Reshaping an antibody against a sulfur carrier protein

The surface that our antibody covered on the molybdopterin synthase sulfur carrier subunit, from a Pseudomonadota bacterium, was a patch of largely hydrophobic strand residues, their neighbouring loops and the glycine-rich end of the chain. All the structures and binding outcomes here were computed rather than measured.

The target had this sequence: MMGKVNVRFFANLKDLAGTDSLDFEIKDNMTVKEFVSKLLNELPALKAMMEQRRVFISINQEMAQNDDIIKDGDEIGLLPPFSGG

The starting antibody Fv had these chains: VH: EVQLQESGPSLVKPSQTLSLTCSVTGDSVSSGSWSWIRKFPGNKLEYMGYILKPGIKYYHPSLKSRISITRDTSKNQHYLQLSSVTTEDTATYYCANGYLEYWGEGTLVTVSA VL: DIVLTQSPATLSVTPGDSVSLSCRASQSVDNKLHWYQQKSHESPRLLIKYASQSVSGIPSRFSGSGSGTDFTLSINSVETEDFGMYFCQQSFTVNPTFGGGTKLEIK

Residues were numbered sequentially along each chain, without an antibody numbering scheme. In the starting model, heavy-chain CDR-H2 lay across target F10, Q61, E62, M63 and F82. The light chain's CDR-L3 met target R54, F56 and M63, while CDR-H3 and CDR-L2 touched the target's tail. Each variant was built on the current lead, the best design so far, and compared with it.

Light-chain V94Y, in CDR-L3, appeared to improve predicted binding. Valine had rested against target F56 and M63, and tyrosine kept those contacts while reaching A64 and Q65. The larger ring probably helped by covering more of that loop, even though heavy-chain L52 lost touch with target M63. This variant became the current lead.

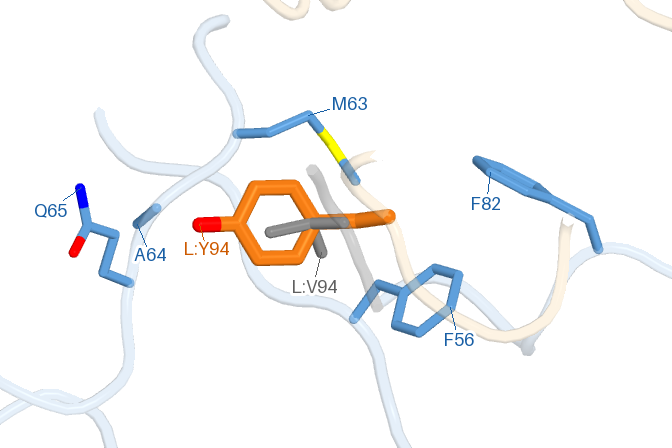
Light-chain V94Y is shown with target F56, M63, A64, Q65 and F82, with the old side chain gray, the new one orange and the target's residues blue. Only one of the repeated predictions is pictured each time, with dashes for its possible hydrogen bonds; the text follows the consensus of the predictions, so the two can differ.

The binder was next altered by heavy-chain Y50L, in CDR-H2, and its modelled grip loosened greatly. Tyrosine had leaned on target M63 and F82, whereas leucine found no steady partner. Light-chain Y94 and heavy-chain Y99 picked up contacts with target F82, evidently without compensating. Hydrophobicity alone seemed insufficient here without the reach of the tyrosine ring.

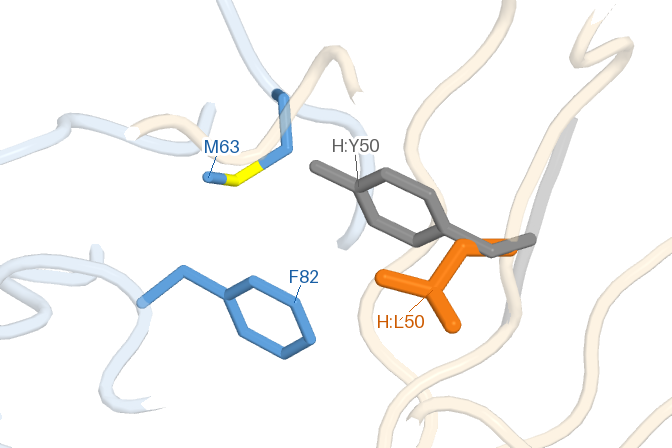
Heavy-chain Y50L is shown beside target M63 and F82.

The computed verdict on heavy-chain P54S/G98L with light-chain Y94V was reduced binding. Serine gave up proline's contact with target F10 and only grazed Q61. Leucine gained a contact with target F82, while valine surrendered A64 and Q65. Undoing the earlier tyrosine gain probably contributed, but the combined result could not assign each substitution its share.

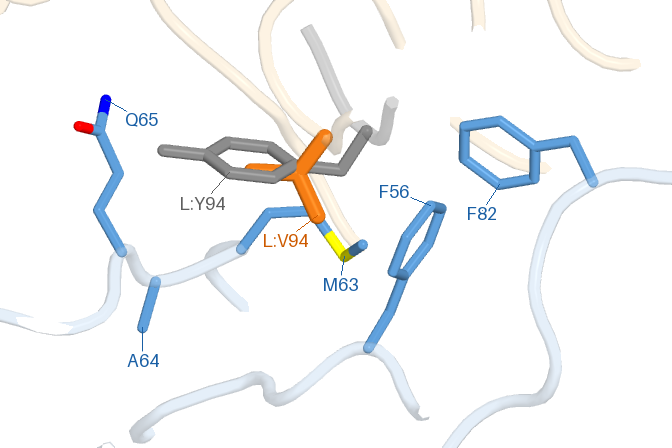
Light-chain Y94V is shown among target F56, M63, A64, Q65 and F82.

Once heavy-chain P54V was in the sequence, predicted affinity was about the same. Valine sat against target F10 as proline had, suggesting that either compact nonpolar side chain could serve that ring. The current lead kept its proline.

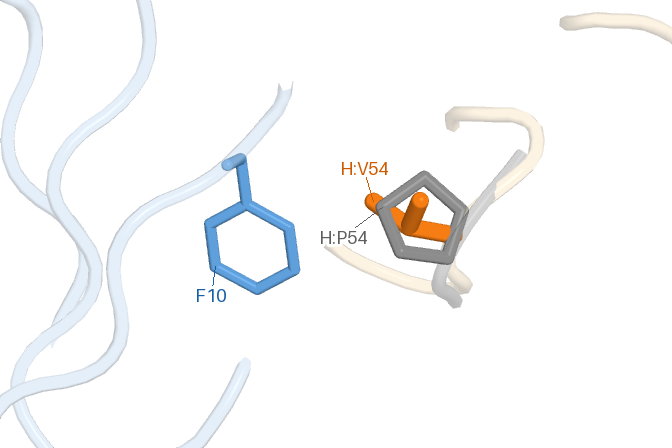
Heavy-chain P54V is shown next to target F10.

Swapping in light-chain Y94I left the antibody a weaker predicted binder. Isoleucine still touched target F56, M63, A64 and Q65, so the list of neighbours did not explain the decline. A flat aromatic ring may have fitted this surface more closely than a branched chain.

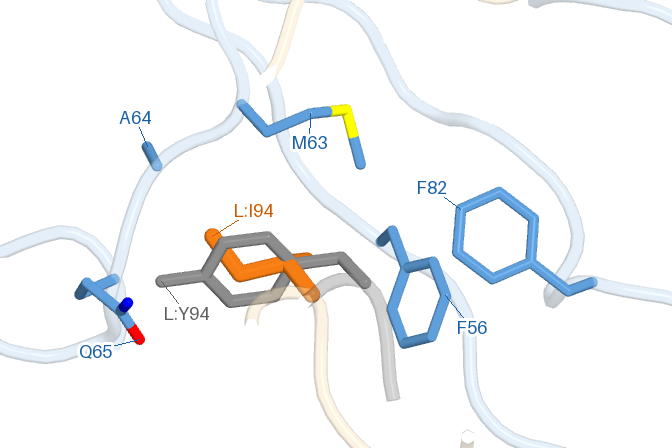
Light-chain Y94I is shown against target F56, M63, A64, Q65 and F82.

For heavy-chain Y50H/L52D/G55A, the affinity prediction was a steep decline from the current lead. Histidine kept target F82 but lost M63. Aspartate only brushed target L79 and F82, where leucine had packed against F82, and alanine skimmed Q61 much as glycine had. A smaller ring and a charge beside hydrophobic residues were both plausible costs.

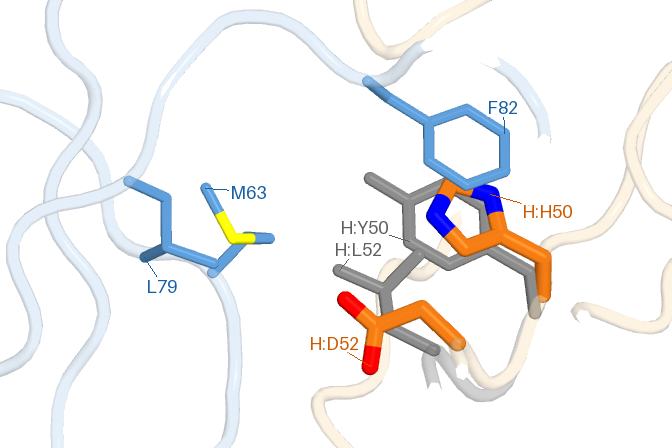
Heavy-chain Y50H/L52D is shown with target M63, L79 and F82.

Heavy-chain I56P/Y59A/Y99R appeared to impair modelled binding severely. Isoleucine had nestled among target F10, S58, Q61, E62, M63 and L79, and proline retained only S58, Q61 and L79. Alanine dropped tyrosine's contact with target E62. Arginine hydrogen-bonded to the backbone of target S83, which its predecessor had scarcely reached, but the losses along CDR-H2 presumably outweighed that gain.

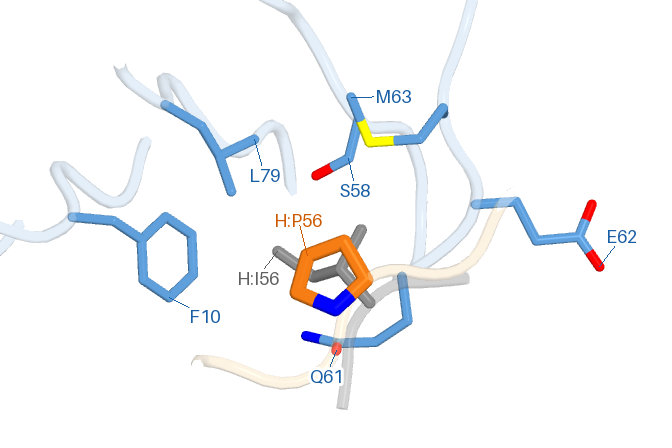
Heavy-chain I56P is shown among target F10, S58, Q61, E62, M63 and L79.

The binder was then altered by heavy-chain P54S/Y59R with light-chain F92M, and its predicted hold slackened. Serine still met target F10 this time. Arginine formed a salt bridge with target E62, but heavy-chain K64 lost its own, so the glutamate merely changed partners. Methionine lost the packing and backbone hydrogen bond that phenylalanine had made with target R54, a possible source of the decline.

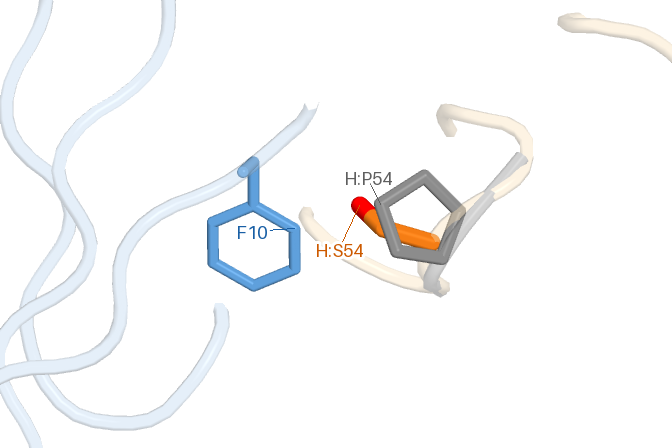
Heavy-chain P54S is shown beside target F10.

The verdict on heavy-chain L52I with light-chain F92W/Y94L was greatly reduced predicted binding. Isoleucine added a contact with target M63 while heavy-chain Y50 lost it. Tryptophan kept the backbone hydrogen bond to target R54 without packing against it, and leucine fell short of target A64 and Q65. All the replacements were hydrophobic, which suggested that shape mattered too.

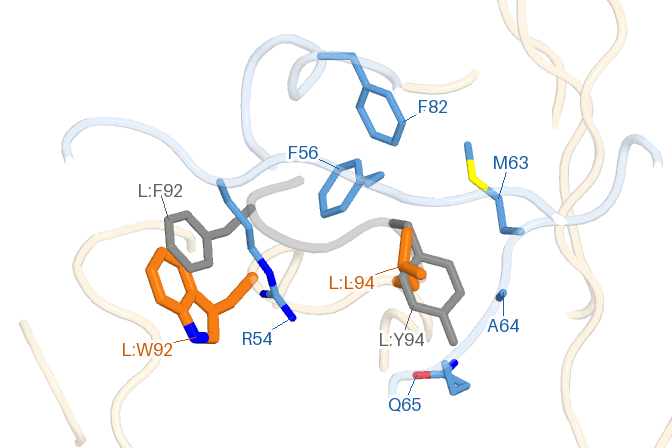
Light-chain F92W/Y94L is shown with target R54, F56, M63, A64, Q65 and F82.

Once heavy-chain Y50R/G55R/Y58H was in place, expected affinity was far lower. Both tyrosines had pressed against target M63, and glycine had lain just beside Q61. The variant could not be placed reliably on the target, so its contacts were unknown. Crowding charged and polar groups around a hydrophobic patch was one possible cause.

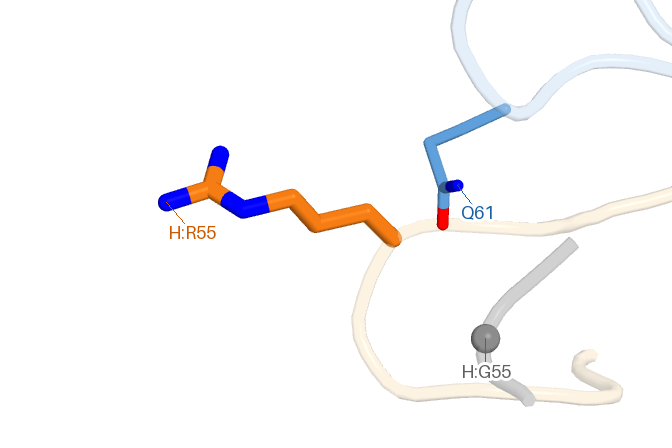
Heavy-chain G55R is shown near target Q61, with the variant laid onto the earlier design's pose.

Swapping in heavy-chain Y59F left an about equally good binder in the prediction. Phenylalanine lay against target E62 just as tyrosine had, so the hydroxyl seemed dispensable. The substitution was not carried forward.

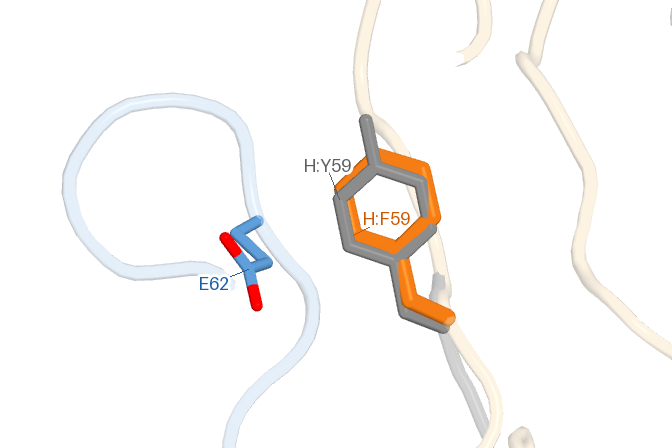
Heavy-chain Y59F is shown alongside target E62.

For heavy-chain Y50N, computed affinity fell far below that of the current lead. No dependable binding arrangement emerged, leaving no new contacts to inspect. As with leucine, the likely problem was removing the large ring that had bridged target M63 and F82.

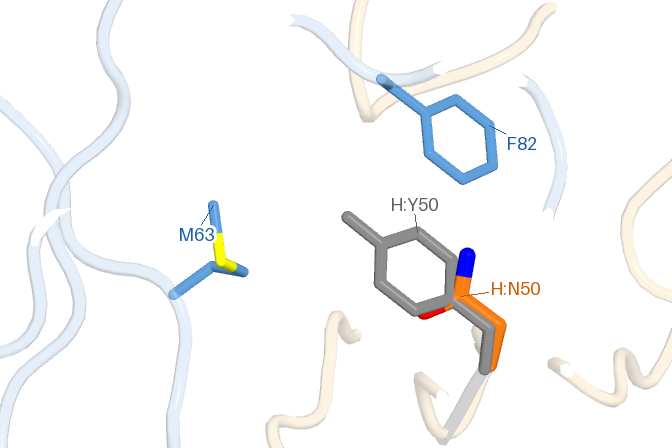
Heavy-chain Y50N is shown with target M63 and F82.

Heavy-chain G98L on its own appeared to improve predicted binding. Glycine had made no lasting contact from this CDR-H3 position, whereas leucine reached target F82, probably burying more of its ring. The same substitution had been part of an earlier losing combination, where its companions had apparently masked its benefit. It joined light-chain V94Y in the current lead.

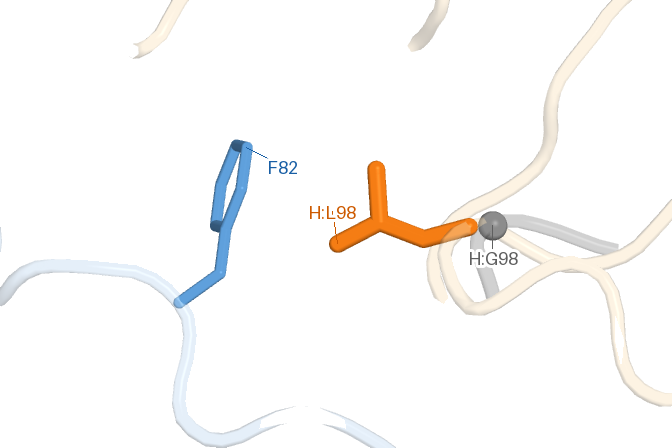
Heavy-chain G98L is shown next to target F82.

That binder was altered by heavy-chain K57I/Y99E with light-chain F92Y, and its modelled grip tightened. Isoleucine preserved lysine's backbone hydrogen bonds with target Q61 and M63. Glutamate made no steady contact where tyrosine had touched target G84, and light-chain Y50 traded a hydrogen bond to target G84 for packing against G85. The new light-chain Y92 kept phenylalanine's interactions with target R54 and added a hydrogen bond to it. That bond was an attractive explanation, although no variant isolated it. All three substitutions entered the current lead.

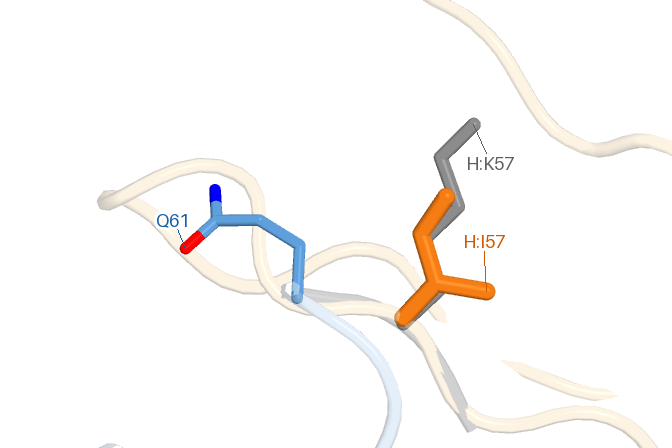
Heavy-chain K57I is shown beside target Q61.

The computed verdict on heavy-chain I56T/E101D with light-chain Y94V was sharply reduced binding. Threonine kept target Q61, E62 and M63 but lost F10, S58 and L79, as might be expected of a smaller, more polar side chain. Aspartate only grazed target G85, where glutamate had had no steady partner. Valine again gave up target A64 and Q65, and light-chain Y92 lost its added hydrogen bond. The cost was probably spread over both chains.

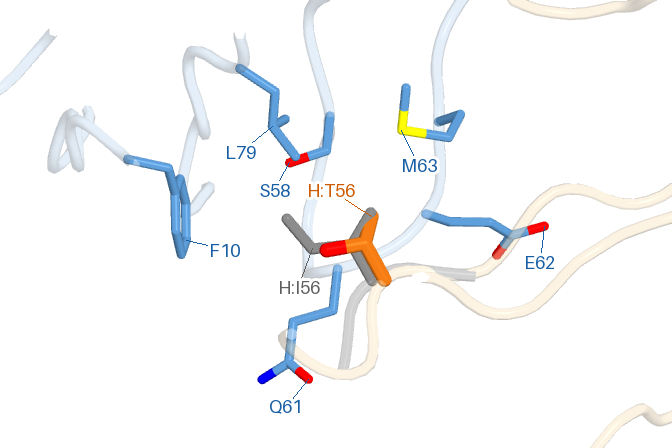
Heavy-chain I56T is shown among target F10, S58, Q61, E62, M63 and L79.

Once heavy-chain I56T/Y58L and light-chain Y94I were in the sequence, predicted affinity was much lower. The original side chains had all touched target M63, but now the antibody settled elsewhere, with threonine on target L22 and F24, leucine on L22, and isoleucine on G18 and T19. The move suggested that the fit to the original site had been lost.

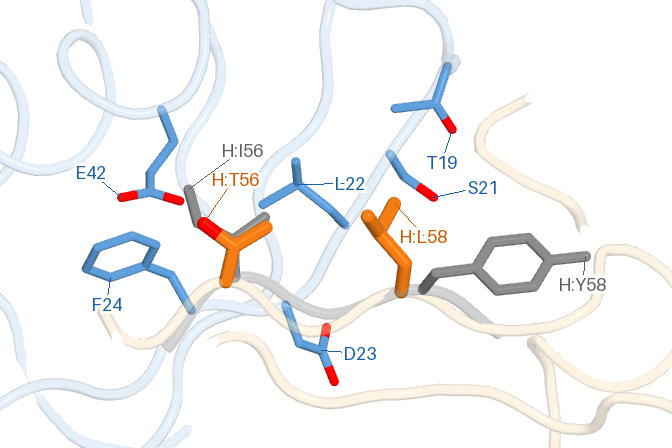
Heavy-chain I56T/Y58L is shown with target T19, S21, L22, D23, F24 and E42, with the earlier binder laid onto the variant's pose.

The best design overall therefore carried heavy-chain K57I/G98L/Y99E and light-chain F92Y/V94Y. It was predicted to bind far better than the start, with a confidently modelled interface.

Its chains read as follows: VH: EVQLQESGPSLVKPSQTLSLTCSVTGDSVSSGSWSWIRKFPGNKLEYMGYILKPGIIYYHPSLKSRISITRDTSKNQHYLQLSSVTTEDTATYYCANLELEYWGEGTLVTVSA VL: DIVLTQSPATLSVTPGDSVSLSCRASQSVDNKLHWYQQKSHESPRLLIKYASQSVSGIPSRFSGSGSGTDFTLSINSVETEDFGMYFCQQSYTYNPTFGGGTKLEIK

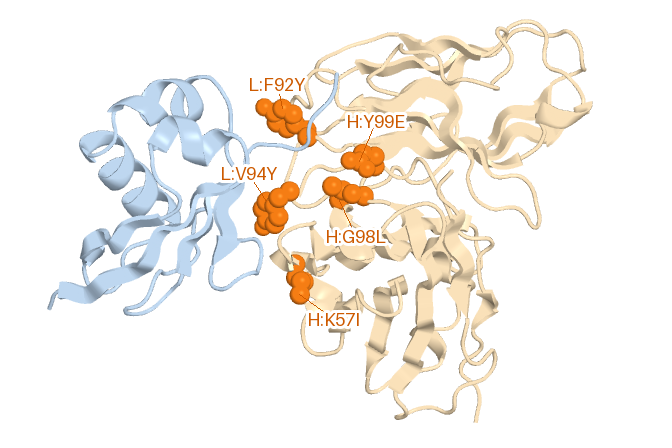
The whole final complex is shown with the target pale blue, the binder pale orange and the side chains that differ from the start as orange spheres.

So what did this target want from a binder? The predictions favored closely fitted aromatic and aliphatic side chains around target M63 and F82. That meant tyrosine at heavy-chain 50 to span both, leucine at heavy-chain 98 against F82, and tyrosine at light-chain 94 to stretch from target F56 to Q65. Single substitutions supported each of these choices.

With less certainty, because the evidence came from combinations, they favored heavy-chain I56 reaching target F10 and L79, heavy-chain Y58 on target M63, and light-chain Y92 hydrogen-bonding to target R54. The best design also retained the backbone pairing at heavy-chain 57 and the salt bridge from heavy-chain K64 to target E62. There was room for proline or valine at heavy-chain 54, and for tyrosine or phenylalanine at heavy-chain 59. The predictions argued against replacing heavy-chain Y50, putting an aliphatic residue at light-chain 94 and, more tentatively, shrinking heavy-chain I56 or bringing charge against the hydrophobic centre of the site.